# Reading a Nanobody Interface, One Mutant at a Time

## The target patch

A lone cysteine marks this site, sitting where a loop rich in leucine, glycine and proline ends. The target is thialysine N-epsilon-acetyltransferase, an enzyme that transfers acetyl groups; the chain used here may be only one of its domains.

Target sequence: MASVRIREAKEGDCGDILRLIRELAEFEKLSDQVKISEEALRADGFGDNPFYHCLVAEILPAPGKLLGPCVVGYGIYYFIYSTWKGRTIYLEDIYVMPEYRGQGIGSKIIKKVAEVALDKGCSQFRLAVLDWNQRAMDLYKALGAQDLTEAEGWHFFCFQGEATRKLAGK

The cysteine is Cys70, and the loop before it runs through Leu66, Leu67, Gly68 and Pro69. Around them lie charged residues: Asp13, Asp16, Arg19 and Glu38 on helices, Arg5, Arg7 and Glu58 on strands, and Lys10 and Lys65 in loops.

The binder is a nanobody, numbered straight along its chain.

Starting binder: QVKLEESGGGLVQAGGSLRLSCAASGRTFSISNMGWFRQTPGKERELVAAISLSSGSTHYADSVKGRFTISRDNAKSTVYLQMNSLKPEDTAVYYCAAYDYSTSKNYWGPGTQVTVSS

Structure prediction before any mutation:
Amino acid sequence: MASVRIREAKEGDCGDILRLIRELAEFEKLSDQVKISEEALRADGFGDNPFYHCLVAEILPAPGKLLGPCVVGYGIYYFIYSTWKGRTIYLEDIYVMPEYRGQGIGSKIIKKVAEVALDKGCSQFRLAVLDWNQRAMDLYKALGAQDLTEAEGWHFFCFQGEATRKLAGK
Amino acid sequence: QVKLEESGGGLVQAGGSLRLSCAASGRTFSISNMGWFRQTPGKERELVAAISLSSGSTHYADSVKGRFTISRDNAKSTVYLQMNSLKPEDTAVYYCAAYDYSTSKNYWGPGTQVTVSS
């Protein structure tokens, strides 16, 4: 069986990361929502002031007949701030290719994000899940997550680009 | 299209060394990893060594660990296989392979013969 390593992404991974972002969007039935380019991903994650951080799950092909993908999963996170609890890590995306599921790769990514959170002094690890994705919700609850939509009643709002421009008087 | 060209094969005495090179050309920006396979007549092609072009992580077949070293030069889109302490059982046609994540396909070189004499 191939061994798996969770590591920080490098600039050279951006093609693989974008491929996986598109696969996740397709799974969520939101494929046409992915507007970012590989160039944007590189600039925003690997410049002087990164807007996100990325972990990748890397495997080498099993010995045998063909090379396969080295990068088979990813997690994108960034830091936010709670005025109640302080530093918070937010997991934007987590995905493992279907062919590599059932091997604990997703759990290894989640564990690594939690380790980064503690290293940075974060008190919370937050994420969001689409309401139809019961499997993911069950996983996070089993890992000890609390459903804040149920517990606290927050609504998640977004001003899209044009609305944001209008608010800023542009 | 990706094209792979191997070089460095030849005849060498047991205990000797050879260095194989594989240059990739064409649309190489989507090549995420490369490796070397070898094949003897009547047997299936087997993986020898592989390297990630992004991380530099390597993998070796058990039969070559400690004797062979794979390395990369990303600026030249080239990988190398340094083969030391060669044995007659290393005799084979060595093929370079590259994985293209945009097509999900392997590309193969034409192969180079390595012959190790006793």

Structures and verdicts on binding alike are computed, not measured. Whether any of these designs really binds is unknown. The starting design has no predicted placement on the target that can be trusted, so its contacts cannot be listed.

## CDR2 and the CDR3 loop

Q: Is the mutant carrying S54Y in CDR2 and Y99V in CDR3 predicted to be a better binder than the starting design, which is the best design so far?

A: No, it is predicted to be a poorer binder, and the starting design stays. One replacement adds a bulky ring and the other removes one. Neither binder has a trustworthy placement, so the contacts cannot explain the result or divide the blame.

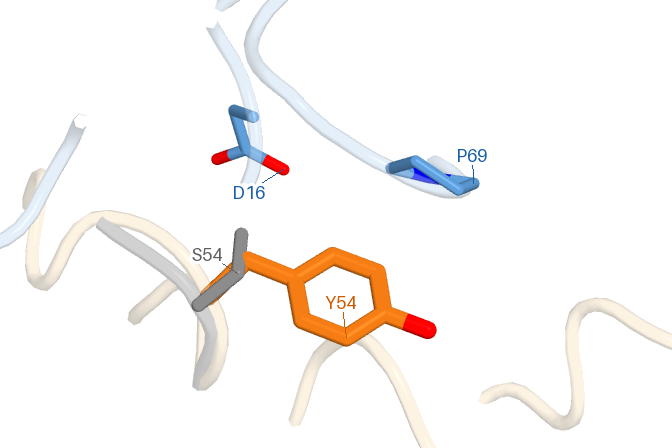
Close-up of S54Y, with the old side chain gray, the new one orange and the target's Asp16 and Pro69 blue; the old binder is laid onto the new pose. The close-ups each come from a single predicted structure, whose polar contacts are dashed; some don't hold up in repeat predictions, and the text doesn't count them.

Q: Do S54L in CDR2 and A97G in CDR3, made together, weaken the predicted interaction with the target?

A: Yes, the interaction is predicted to weaken, and the mutant is set aside. Leucine swaps a small polar side chain for a greasy one, while glycine strips away a methyl group and may loosen the loop. With no reliable placement before or after, neither change can be singled out.

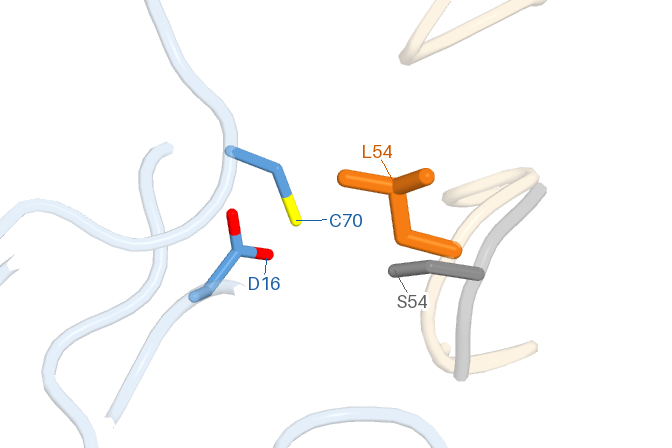
Close-up of S54L with the target's Asp16 and Cys70; the old binder is laid onto the new pose.

Q: Does S55R, in CDR2, leave the predicted affinity intact?

A: No, affinity is predicted to drop, so Ser55 is kept. Arginine is far larger than serine and carries a positive charge. Size or charge could be the problem, but that is only an inference, since neither version is confidently placed.

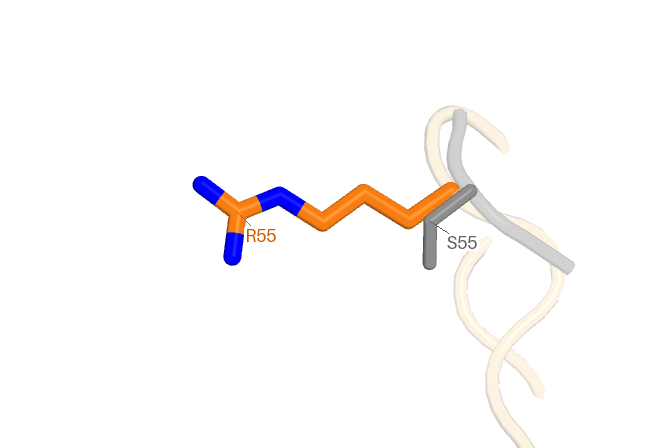
Close-up of S55R, with no target residue close enough to be drawn; the old binder is laid onto the new pose.

Q: Relative to the best design so far, is the S55A mutant predicted to be a tighter or a looser binder?

A: Looser, by prediction, and the serine stays again. Alanine is about as small as serine but lacks its hydroxyl, so the loss probably reflects missing polarity rather than crowding. No dependable contacts are available to test that idea.

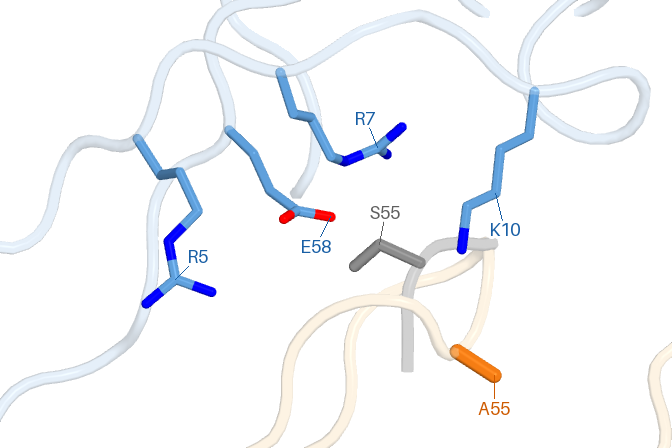
Close-up of S55A with the target's Arg5, Arg7, Lys10 and Glu58.

Q: How does the mutant with T58V in CDR2 and Y101E in CDR3 stack up against the best design so far on predicted binding?

A: Behind it, so neither replacement is carried forward. Valine gives up a hydroxyl; glutamate trades an aromatic ring for a negative charge. The patch has acidic residues that could repel that charge, but the two changes came together and the placement is uncertain.

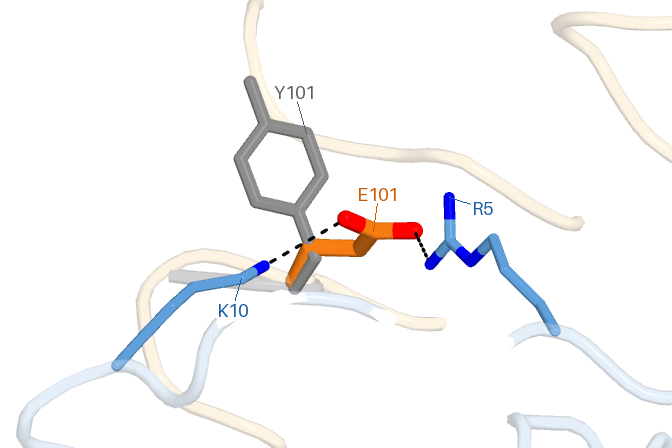
Close-up of Y101E with the target's Arg5 and Lys10; the old binder is laid onto the new pose.

Q: Would A98S and Y99H, neighbors in CDR3, together make a binder predicted to be better than the best design so far?

A: No, a poorer one is predicted, and the starting design still stands. Histidine keeps an aromatic ring, but a smaller and more polar one than tyrosine's. That may matter, though A98S could contribute too, and there are no firm contacts to decide between them.

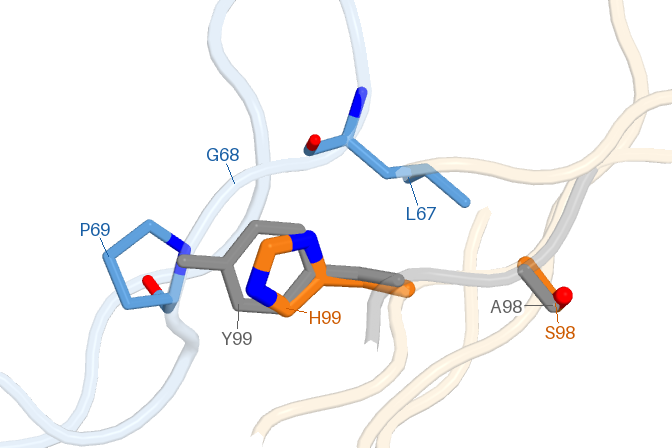
Close-up of Y99H and A98S with the target's Leu67, Gly68 and Pro69.

Q: Does N106I, late in CDR3, weaken the predicted interaction?

A: Yes, the interaction is predicted to weaken, and Asn106 is retained. Isoleucine is of similar size but cannot form the hydrogen bonds that asparagine's amide can. That loss is a plausible reason, not one that a reliable placement confirms.

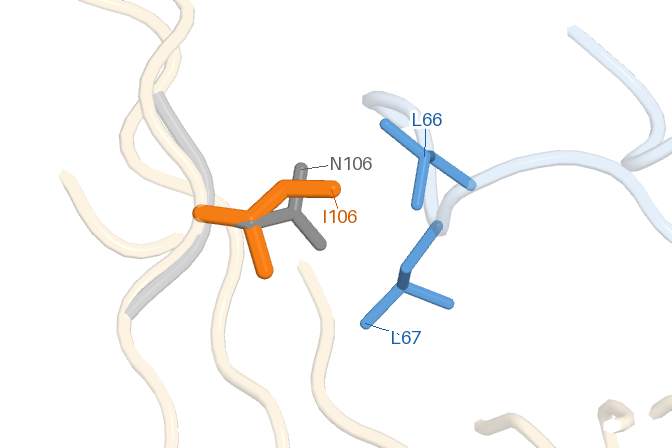
Close-up of N106I with the target's Leu66 and Leu67; the old binder is laid onto the new pose.

## The middle of CDR2 and its neighbors

Q: Do S52I in CDR2 and S102Y in CDR3, made together, leave the predicted affinity intact?

A: No, affinity is predicted to increase by a large margin, and this mutant becomes the best design so far. The binder now has a confident placement, with Ile52 resting against the target's Glu58 and Cys70. Tyr102 has no lasting contact with the target. The greasy bulk of isoleucine probably helps, but the pair was never split, so the credit stays shared.

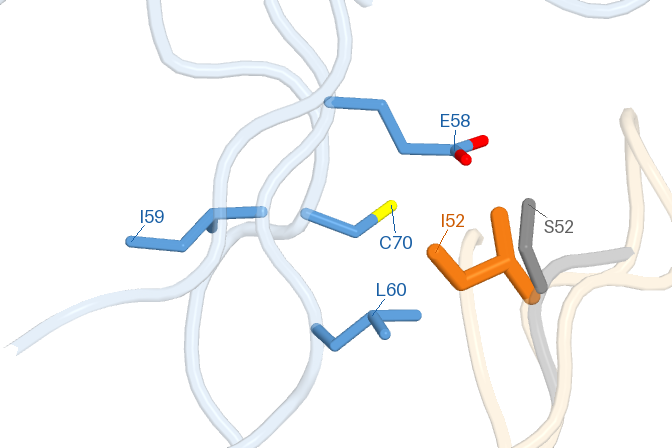
Close-up of S52I with the target's Glu58, Ile59, Leu60 and Cys70.

Q: Relative to this new best design, is the mutant with S32M in CDR1 and N106I in CDR3 predicted to be tighter or looser?

A: Much looser, by prediction, and it is dropped. In the best design so far, Ser32 only grazes Asp16 and Cys70, whereas Asn106 lies against Leu66 and Leu67 and its side chain hydrogen-bonds to the backbone of Leu67. The mutant loses its confident placement. Isoleucine cannot replace that hydrogen bond, a likely factor, although S32M may share the blame.

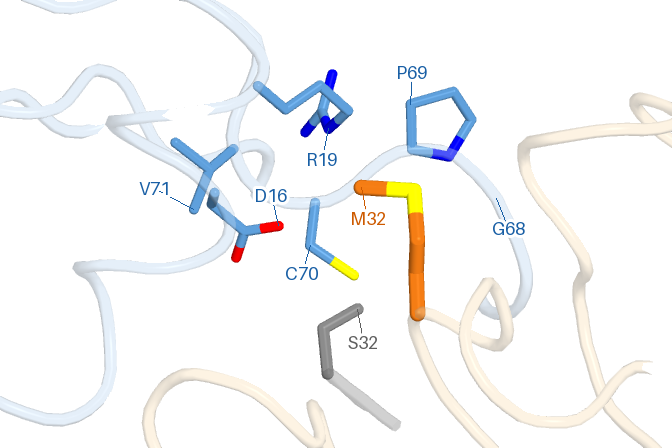
Close-up of S32M with the target's Asp16, Arg19, Gly68, Pro69, Cys70 and Val71.

Q: How does the mutant with I52W in CDR2 and N106H in CDR3 stack up on predicted binding?

A: Far behind the best design so far, which remains unchanged. Ile52 had been packed against Glu58 and Cys70, and Asn106 against Leu66 and Leu67 with its hydrogen bond to Leu67's backbone. No trusted placement survives. Tryptophan may simply be too big for the space isoleucine fills, but the paired change prevents a firm verdict.

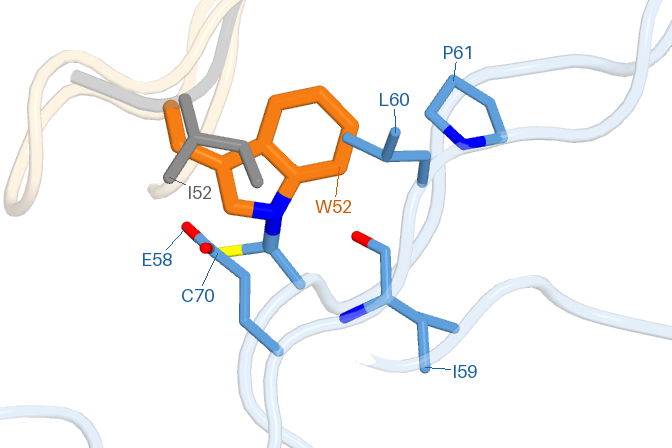
Close-up of I52W with the target's Glu58, Ile59, Leu60, Pro61 and Cys70.

## The CDR3 ring and the CDR2 tip

Q: Is the Y99Q mutant, changed only in CDR3, predicted to be a better binder than the best design so far?

A: No, it is predicted to be a far poorer one, and Tyr99 stays. Tyr99 lies over the target's Leu67, Gly68 and Pro69; with glutamine the confident placement disappears. Glutamine is polar and has no ring, so the likely cost is the broad aromatic surface that suits this mostly nonpolar stretch.

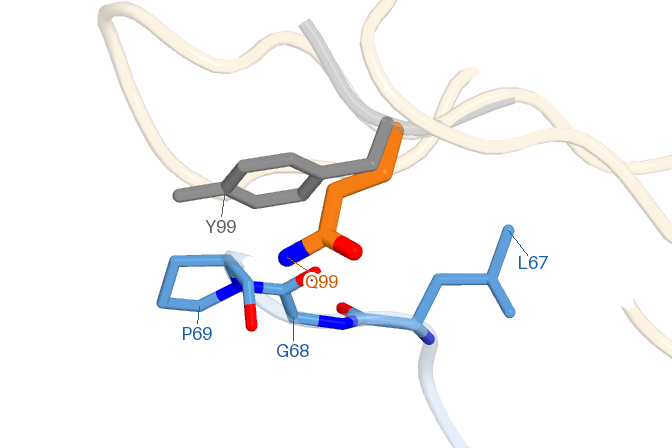
Close-up of Y99Q with the target's Leu67, Gly68 and Pro69; the mutant is laid onto the earlier design's pose.

Q: Does S54N, in CDR2, weaken the predicted interaction?

A: Yes, it is predicted to weaken the interaction, and the serine is kept. Yet Asn54 still touches Gly12 and hydrogen-bonds to Asp13, just as Ser54 does, and the binder's Trp108 even gains contact with Leu66. The listed contacts do not explain the loss.

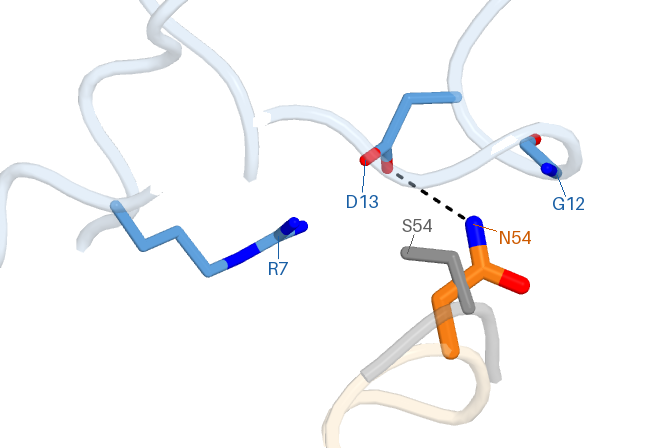
Close-up of S54N with the target's Arg7, Gly12 and Asp13.

Q: Does Y101R, in CDR3, leave the predicted affinity intact?

A: No, affinity is predicted to increase, and the mutant becomes the best design so far. Tyr101 sits against Gly15 and Asp16. Arg101 keeps those contacts and adds a salt bridge with Asp16, while its own backbone hydrogen-bonds to the target's Arg19. Elsewhere, Ser54 gains packing on Asp13, Ser55 on Lys10, and Tyr102 a hydrogen bond to Glu38. The likeliest reason is the match of positive arginine with negative Asp16.

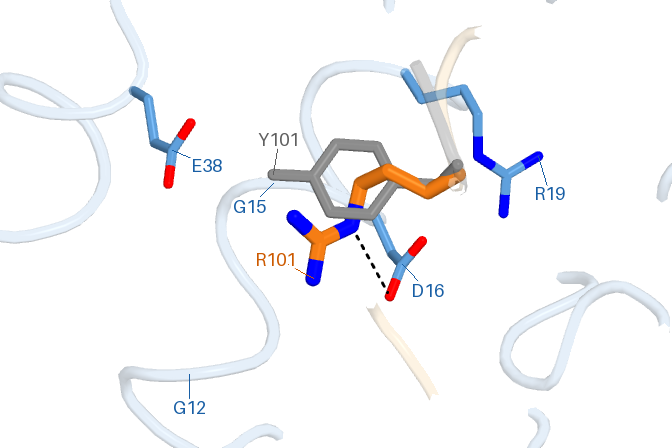
Close-up of Y101R with the target's Gly12, Gly15, Asp16, Arg19 and Glu38.

## CDR2 and CDR1 against strand and loop

Q: Relative to the best design so far, is the S55N mutant, changed in CDR2, predicted to be tighter or looser?

A: Much looser, by prediction, so Ser55 remains. Ser55 nestles against Arg7 and Lys10 and hydrogen-bonds to Glu58; with asparagine, no confident placement is left. Asparagine is polar too, so its extra size is the more likely difficulty.

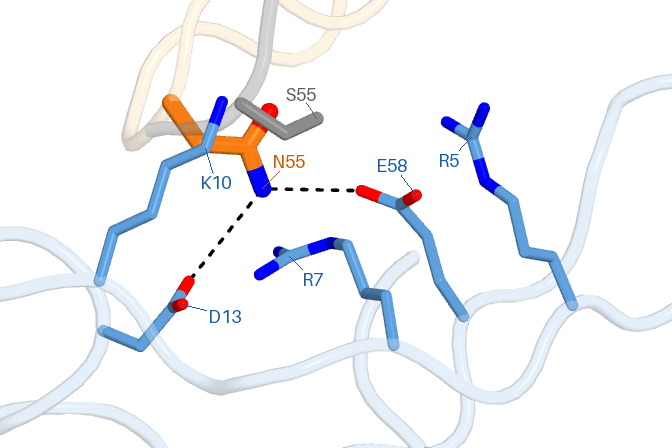
Close-up of S55N with the target's Arg5, Arg7, Lys10, Asp13 and Glu58.

Q: How does the N33Y mutant, changed in CDR1, stack up against the best design so far on predicted binding?

A: Far behind it, and Asn33 is kept. Asn33 hydrogen-bonds to the backbone of Gly68 and touches Cys70. Tyr33 retains both contacts and adds Leu67 and Gly68 to its packing, while Tyr102 gains contact with Gly15. But Phe37 and Glu44, in the binder's framework, lose their packing on Lys65, and Glu44 loses its salt bridge there. Perhaps the larger side chain gains local contact at the framework's expense.

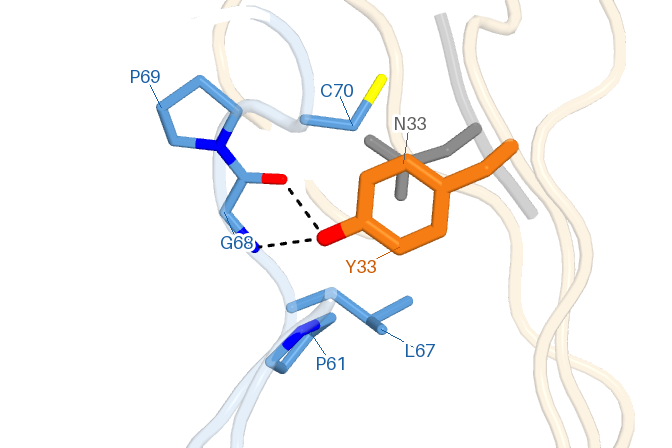
Close-up of N33Y with the target's Pro61, Leu67, Gly68, Pro69 and Cys70.

## The whole interface

The overall best design carries S52I, S102Y and Y101R. It is predicted to bind far better than the starting design, with a confident placement.

Final binder: QVKLEESGGGLVQAGGSLRLSCAASGRTFSISNMGWFRQTPGKERELVAAIILSSGSTHYADSVKGRFTISRDNAKSTVYLQMNSLKPEDTAVYYCAAYDRYTSKNYWGPGTQVTVSS

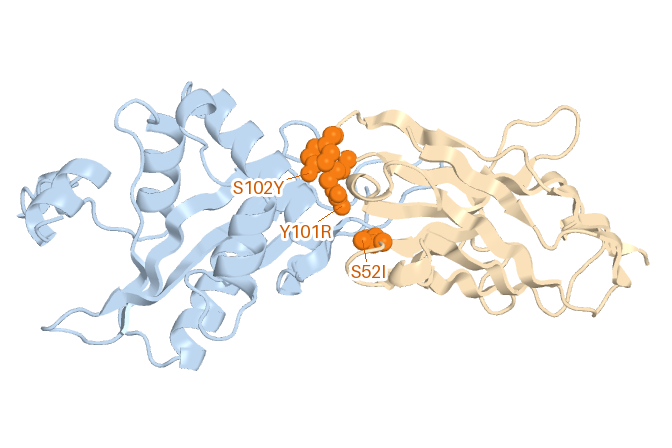
The whole final complex, with the target pale blue, the binder pale orange and the side chains that differ from the start shown as orange spheres.

## What this target wants from a binder

The predictions favor a broad aromatic side chain over Leu67, Gly68 and Pro69. Tyr99 fills that role: glutamine alone fails badly, and valine and histidine do worse in paired mutants. Beside it, position 106 favors asparagine, which can hydrogen-bond to Leu67's backbone. Isoleucine alone is worse there; histidine was tried only alongside I52W.

Opposite Asp16, the predictions favor a positive charge, as in Arg101. Glutamate at that position does worse, though only together with T58V.

In CDR2, a medium-sized greasy residue at position 52 suits Glu58 and Cys70, with the doubt that isoleucine arrived alongside S102Y. Position 55 favors serine, small and polar: arginine, alanine and asparagine each do worse alone. Position 54 also favors serine, but the contacts do not show why asparagine falls short.

In CDR1, Asn33 is best left compact, because tyrosine there coincides with losing the framework's grip on Lys65. Glu44 supplies the opposite charge for that lysine, and Phe37 packs beside it; neither was varied. The predictions caution against adding bulk where a small polar residue already fits, and against trading away Tyr99's ring.